Engineer: The target is a DUF4377 domain-containing protein from Ruegeria.

Target sequence: MAVICAFPVPSANAGNDDEKLVFEIAADRVPCVGVAPMQCLVINGEFFYDSIVGYRHFDGQTAKICVLRTKRPAPIPADLGAFLFTRVPCED

Starting nanobody: QVQLQESGGGLVQAGGSLRLSCAASGRILRILSMGWFRQAPGKEREFVAAVRWSTGTTYNADSVKGRFTISRDNAKNTVSLQMNSLKPEDTAVYYCAALVDDRGPQGRKPYWGQGTQVTVSS

Here is the predicted structure of the unmutated complex.
């Protein structure tokens, strides 16, 4: 996709930070400490402290899903991060 | 790009006290929580205490309740752990941890200090 160089026209849509990601989700949640002690999903080998809209995890079952990461509108609530994660179809 | 610097570890006799401190610095967007974990030789790292940054609510592992008190200084991005009535079983490397909103690909991310040794002699 990066083979065709973008022509130098400043883009007013530089604030659209949406990104499609592949989440490989481990079968079991692991005890962790988020804003408080919690059970974390393990995604791509790392603790995940947020939630995924449209995904319900069943312990004992791995999953591979596609997720759209979007910017949460300001002001960001005190205990939440800058991004919202939403399950989307993997095919486009 | 967040650094955690611990201080206050050392050698103390059983029944004594120590105060650990940890300051966060660097490119900090927002701290969501800070806390302490510990790891004794041959054991897994275990939770000790944490503070929710938004409210100041604290959480302690059962093994340290009544003896350890975690506190925060919001203005200095600092957490402290007052450790009283120390026992030989409290001997471990103590690690500071902070959950930070750093805009990484998976959202909120933990950072860890390098650890400070606490040794409680009988």
């Amino acid at each position: 996709m990066a083979v065709i160089c973008a022509f130098p026209v400043p883009s007013a849509n530089a604030g659209n930070d949406d990104e499609k990601l592949v989440f490989e989700i481990a079968a079991d949640r692991v005890p962790c400490v988020g804003v408080a002690p919690m059970q974390c999903l393990v995604i791509n080998g790392e603790f995940f402290y947020d939630s995924i809209v449209g995904y319900r995890h069943f312990d004992g079952q791995t999953a591979k899903i596609c997720v759209l990461r979007t910017k949460r509108p300001a002001p960001i609530p005190a205990d939440l991060g800058a991004f919202l994660f939403t399950r989307v179809p993997c095919e486009d | 790009q967040v650094q955690l610097q611990e201080s206050g570890g050392g050698l103390v006799q059983a029944g004594g006290s120590l105060r650990l401190s940890c300051a966060a610095s660097g490119r900090i967007l927002r701290i969501l929580s800070m806390g302490w974990f510990r790891q004794a030789p041959g054991k897994e790292r275990e939770f000790v205490a944490a503070v929710r940054w938004s409210t100041g609510t604290t959480y302690n592992a059962d093994s340290v309740k009544g003896r350890f008190t975690i506190s925060r200084d919001n203005a200095k991005n600092t957490v402290s752990l007052q450790m009283n009535s120390l026992k030989p079983e409290d001997t471990a490397v103590y690690y500071c941890a902070a959950l930070v909103d750093d805009r990484g690909p998976q959202g909120r991310k933990p950072y860890w200090g390098q650890g400070t040794q606490v040794t409680v002699s009988s």

Analyst: All structures and outcomes here are a model's predictions, plausible but unverified by measurement.

Engineer: The binder's L99, in CDR3, rests against target G34 and Y49. Does L99W improve affinity?

Analyst: No, predicted affinity drops sharply, and no reliable binding pose emerges. Tryptophan is probably too bulky for the space leucine fills.

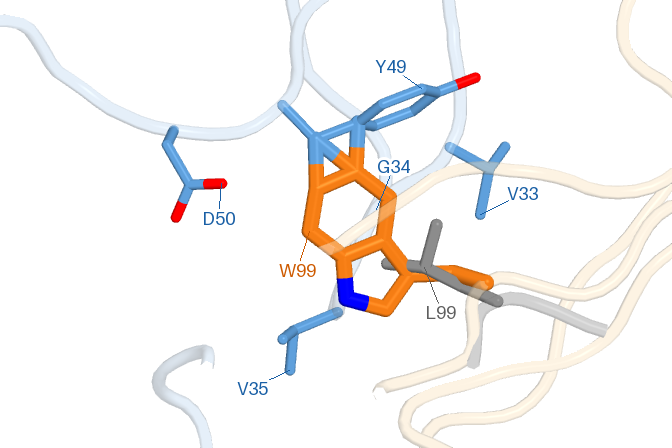
L99W near target G34, V35 and Y49, with the old side chain gray, the new one orange and target residues blue. Throughout, dashed lines are the polar contacts of just the one model drawn; a bond that most other predictions lack is treated as absent in the text.

Engineer: Predict the consequence of swapping that same leucine for arginine, L99R.

Analyst: Probably much weaker engagement. The candidate finds no dependable placement, perhaps because a long, charged side chain suits this nonpolar contact poorly.

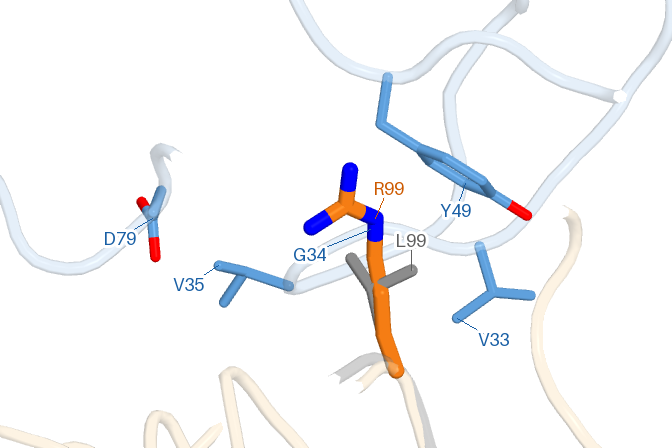
L99R beside target G34, Y49 and D79.

Engineer: In CDR2, binder S54 hydrogen-bonds to target D79. Does S54R outperform the starting design?

Analyst: No, it is predicted to underperform badly, with no convincing pose. Arginine could pair with aspartate in principle, but this spot may only fit a small hydrogen-bond donor.

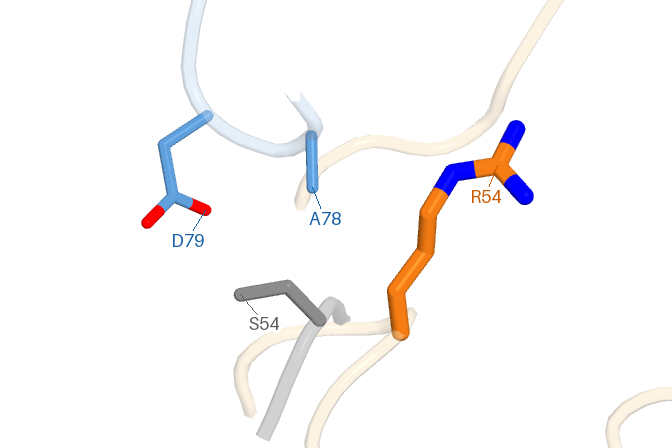
S54R beside target A78 and D79.

Engineer: Binder Y59, also in CDR2, lies against target A36 and P37. What happens with Y59T?

Analyst: Modelled binding gets far weaker, and the pose becomes uncertain. Aromatic rings stack well on proline, and threonine likely cannot replace that surface.

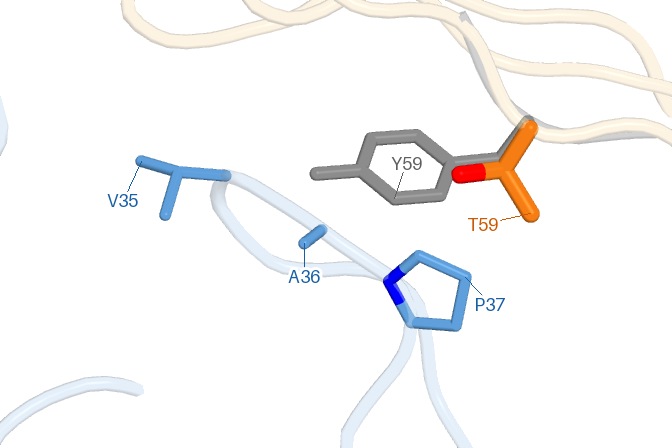
Y59T laid onto the earlier design's pose, with target V35, A36 and P37.

Engineer: Binder D101, in CDR3, touches target G81 and A82 and hydrogen-bonds to the latter's backbone. Does D101K improve affinity?

Analyst: No, computed affinity drops. Lysine only grazes target L80, and the pose shifts. Binder Q106 gains backbone hydrogen bonds, but binder R30 and S54 lose their bonds to target L80 and D79. Aspartate may help hold the loop in place.

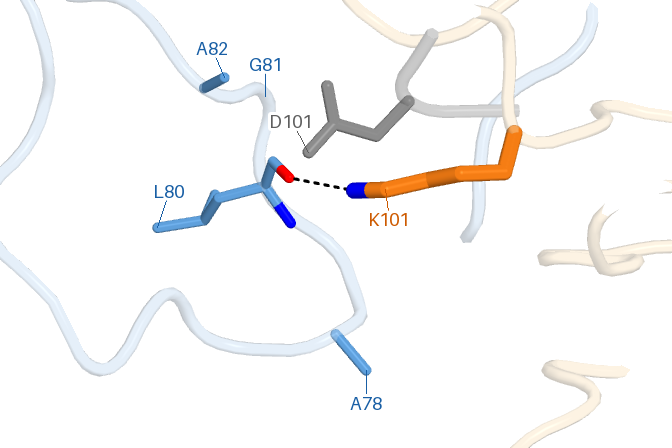
D101K beside target L80, G81 and A82.

Engineer: Predict the consequence of trimming that aspartate instead, with D101A.

Analyst: Probably weaker engagement. Alanine makes no lasting contact, and among other adjustments, binder R108 loses its bond to the backbone of target Y49. Neither replacement side chain can accept a hydrogen bond, which may explain both results.

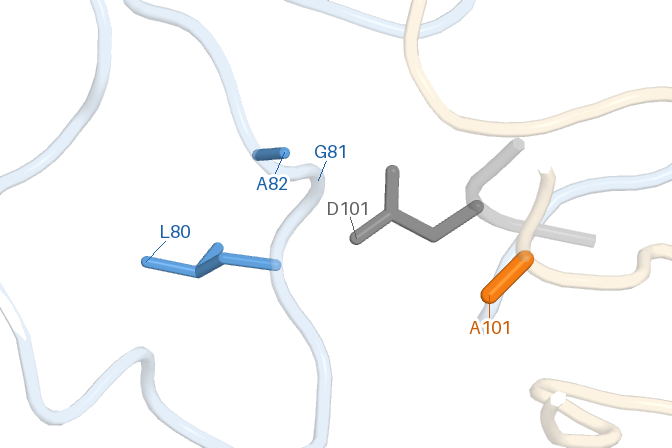
D101A beside target L80, G81 and A82.

Engineer: Binder P105, in CDR3, only brushes target L21, R69 and F85. Does P105Y outperform our template, still the starting design?

Analyst: No, it is expected to underperform. Tyrosine brushes the same residues, so the contacts offer no explanation. Proline's rigidity may help shape the loop.

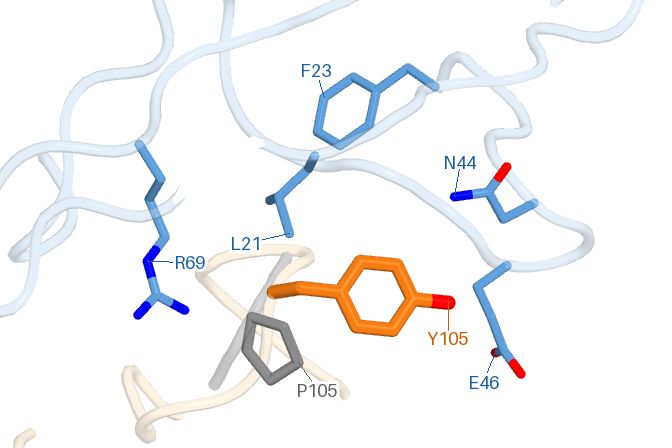
P105Y near target L21, F23 and R69.

Engineer: Back to binder S54 and its bond to target D79. What happens with S54D?

Analyst: Predicted binding gets much weaker, with no trustworthy pose. The swap removes a donor and puts a negative charge beside target D79, which probably repels it.

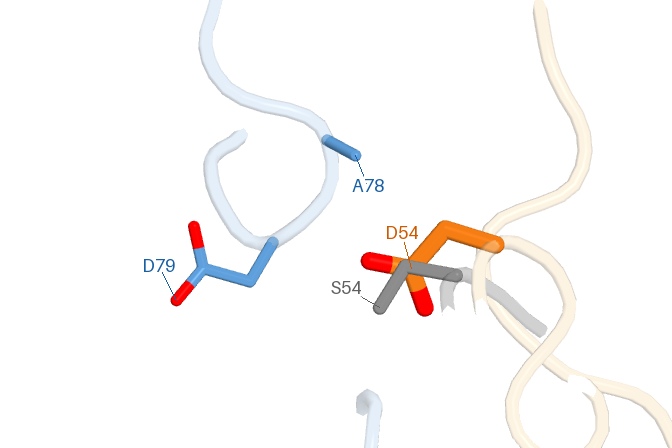
S54D beside target A78 and D79.

Engineer: Binder R52, in CDR2, forms a salt bridge with that same aspartate. Does R52V improve affinity?

Analyst: No, modelled affinity falls steeply, and the candidate has no clear placement. Short, neutral valine presumably leaves target D79 without its charge partner.

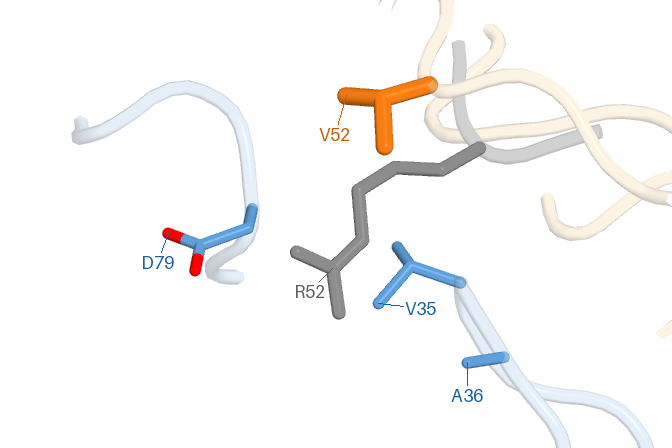
R52V beside target V35, A36 and D79.

Engineer: In CDR1, binder S33 hydrogen-bonds to the backbone of target G34 and touches V35 next to it. Predict the consequence of S33F.

Analyst: Probably far weaker engagement. No reliable complex emerges. Phenylalanine lacks the hydroxyl, and its ring likely cannot fit so close to the target's backbone.

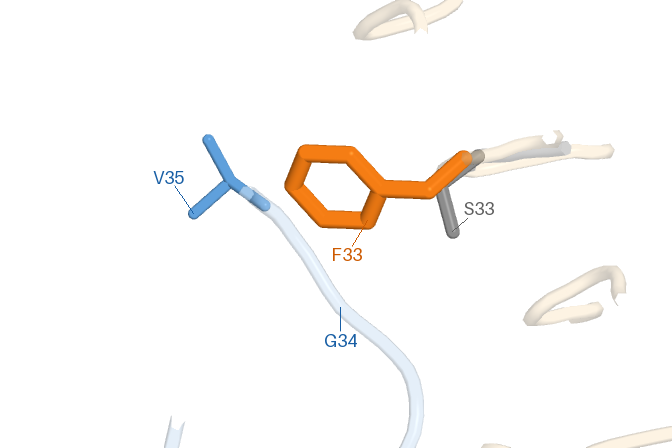
S33F beside target G34 and V35.

Engineer: Binder Q106, in CDR3, leans on target I43 and bonds to its backbone. Does Q106Y outperform the template?

Analyst: Yes, it is predicted to bind better. Tyrosine contacts target F23 and E46 and hydrogen-bonds to target N44. A ring with a polar tip seems to suit this mixed aromatic and polar patch. This candidate becomes the template.

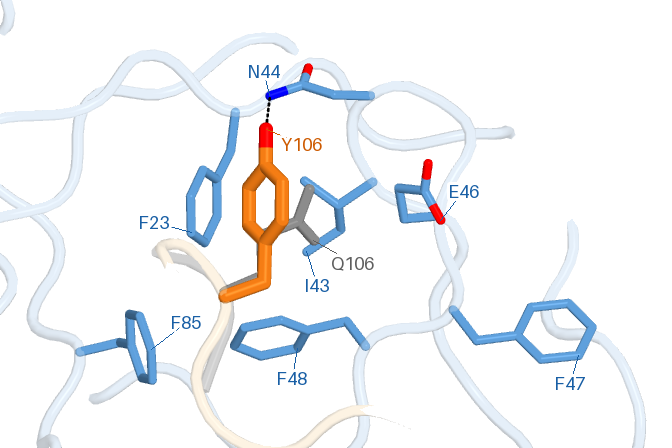
Q106Y among target F23, I43, N44 and E46.

Engineer: In this template, binder R30 in CDR1 hydrogen-bonds to the backbone of target A78 and L80. What happens with R30Y?

Analyst: Computed binding gets far weaker, so the template stays. Tyrosine holds no steady contact, and binder R103 now sits near the similarly charged target K71. The lost bonds need not be the cause, since a rigid, bulky ring may simply fit poorly here.

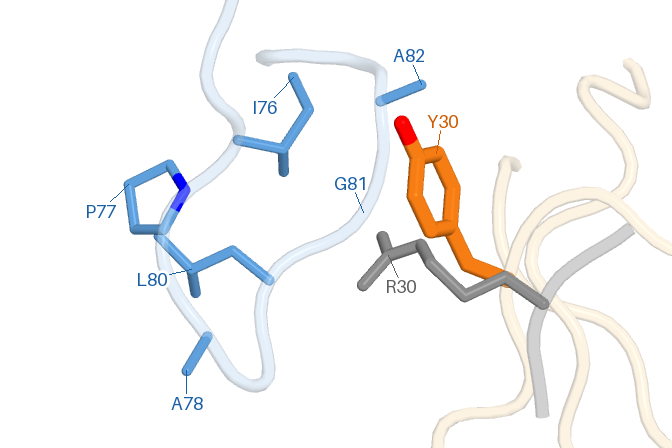
R30Y near target I76, A78 and L80.

Engineer: Binder P110, in CDR3, sits against target Y49. Does P110M improve affinity?

Analyst: Yes, predicted affinity improves. Methionine touches the same tyrosine, so no new partner explains the gain. Its flexible, sulfur-containing chain may fit the ring more closely. The template now carries Q106Y and P110M.

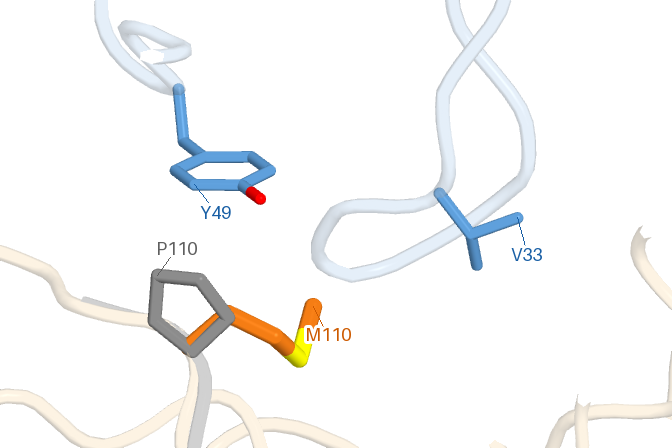
P110M beside target V33 and Y49.

Engineer: Binder L99 now contacts target G34, V35 and Y49. Predict the consequence of L99Y.

Analyst: Probably much weaker engagement. Tyrosine keeps those partners and binder Y106 settles against target N44, but binder M110 loses contact with target Y49. The larger ring may crowd out the methionine. Leucine stays.

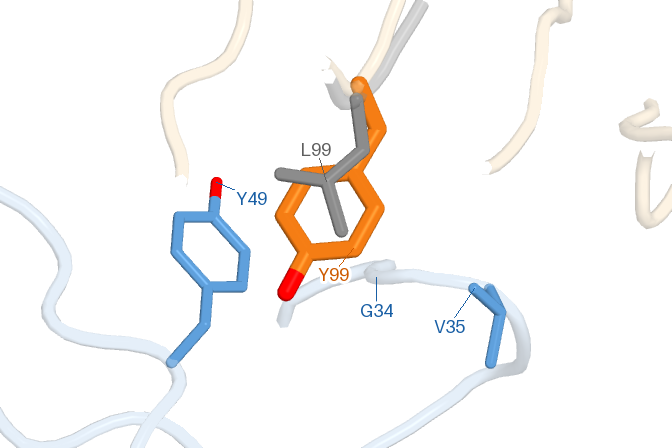
L99Y beside target G34, V35 and Y49.

Engineer: Binder Y59 still covers target A36 and P37. Does Y59R outperform the template?

Analyst: No, it underperforms in the prediction. Arginine trades that packing for a hydrogen bond to the backbone of target V35. Elsewhere, binder R108 gains contacts with target D50, while binder P105 loses its backbone bond to target R69. The new contacts apparently do not make up for the ring.

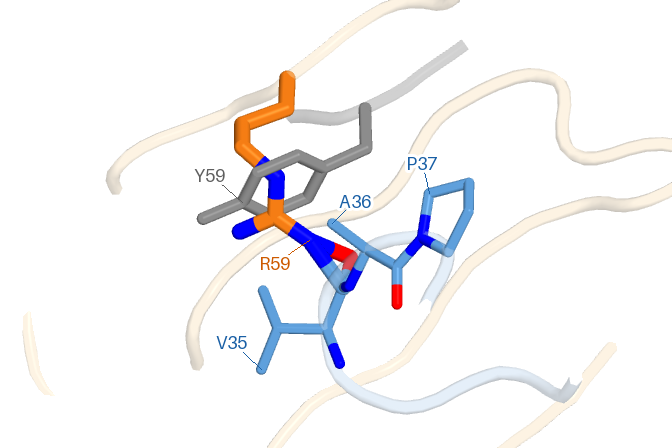
Y59R beside target V35, A36 and P37.

Engineer: Binder M110 rests on target Y49. What happens if we go with M110L?

Analyst: Binding is expected to get far weaker, so methionine stays. Leucine still touches target Y49, but CDR3 contacts rearrange: binder R103 leaves target A82, and its backbone bonds to target R69 in place of binder P105. Leucine's branching may displace the loop, though the contacts hardly explain so large a loss.

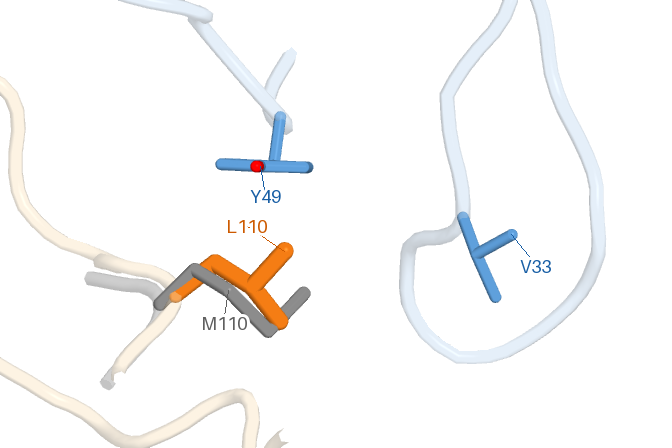
M110L beside target V33 and Y49.

Engineer: Binder R30 retains its bonds to the backbone of target A78 and L80. Does R30T improve affinity?

Analyst: Yes, modelled affinity improves, and the swap is kept. Threonine itself has no stable target contact. Binder L32 gains packing against target D79 and binder R108 shifts its packing from target G81 to D50, while binder F47 leaves target P37. Arginine's bonds thus look dispensable, and a small residue may let CDR1 settle where tyrosine does not.

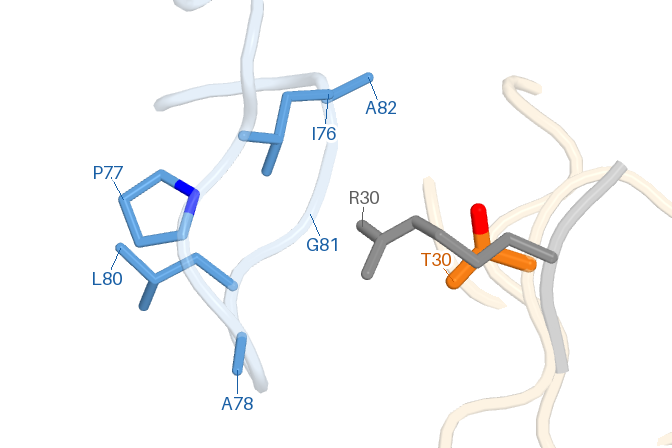
R30T near target I76, A78 and L80.

Engineer: Which design is best overall?

Analyst: The one carrying R30T, Q106Y and P110M. It is predicted to bind far better than the start, with a confidently modelled interface.

Final sequence: QVQLQESGGGLVQAGGSLRLSCAASGRILTILSMGWFRQAPGKEREFVAAVRWSTGTTYNADSVKGRFTISRDNAKNTVSLQMNSLKPEDTAVYYCAALVDDRGPYGRKMYWGQGTQVTVSS

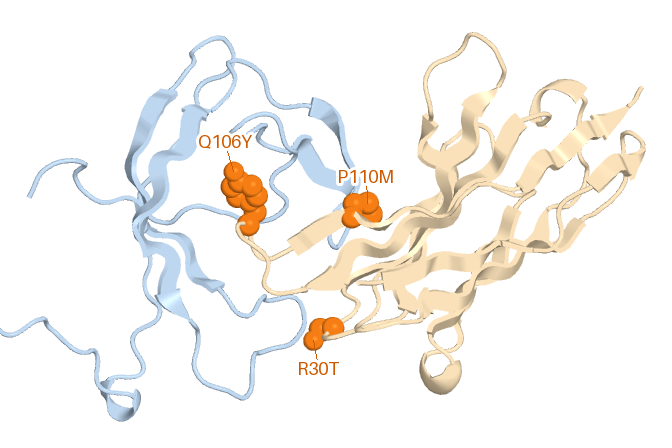
The whole final complex, with the target pale blue, the binder pale orange and the side chains changed by R30T, Q106Y and P110M as orange spheres.

Engineer: What does this target want from a binder?

Analyst: The predictions favor a close fit along target V33 to P37, supplied by the binder's small, polar S33, aromatic Y59 and compact, nonpolar L99. The binder's framework residues F37 and F47, never varied, cover target V33.

At target D79, they favor the binder's positive R52 and small donor S54, and at the backbone of target A82, an acceptor like binder D101. Binder R108, also never varied, forms a salt bridge with target D50. Binder Y106 offers a polar-tipped ring to target F23, F48 and N44, and flexible M110 suits target Y49. Threonine at binder position 30 and proline at 105 are preferred, possibly for loop shape.

On the binder, the predictions disfavor aromatic bulk at 30, 33, 99 and 105, charge at 54 and 99, leucine at 110, and giving up R52, the Y59 ring or D101.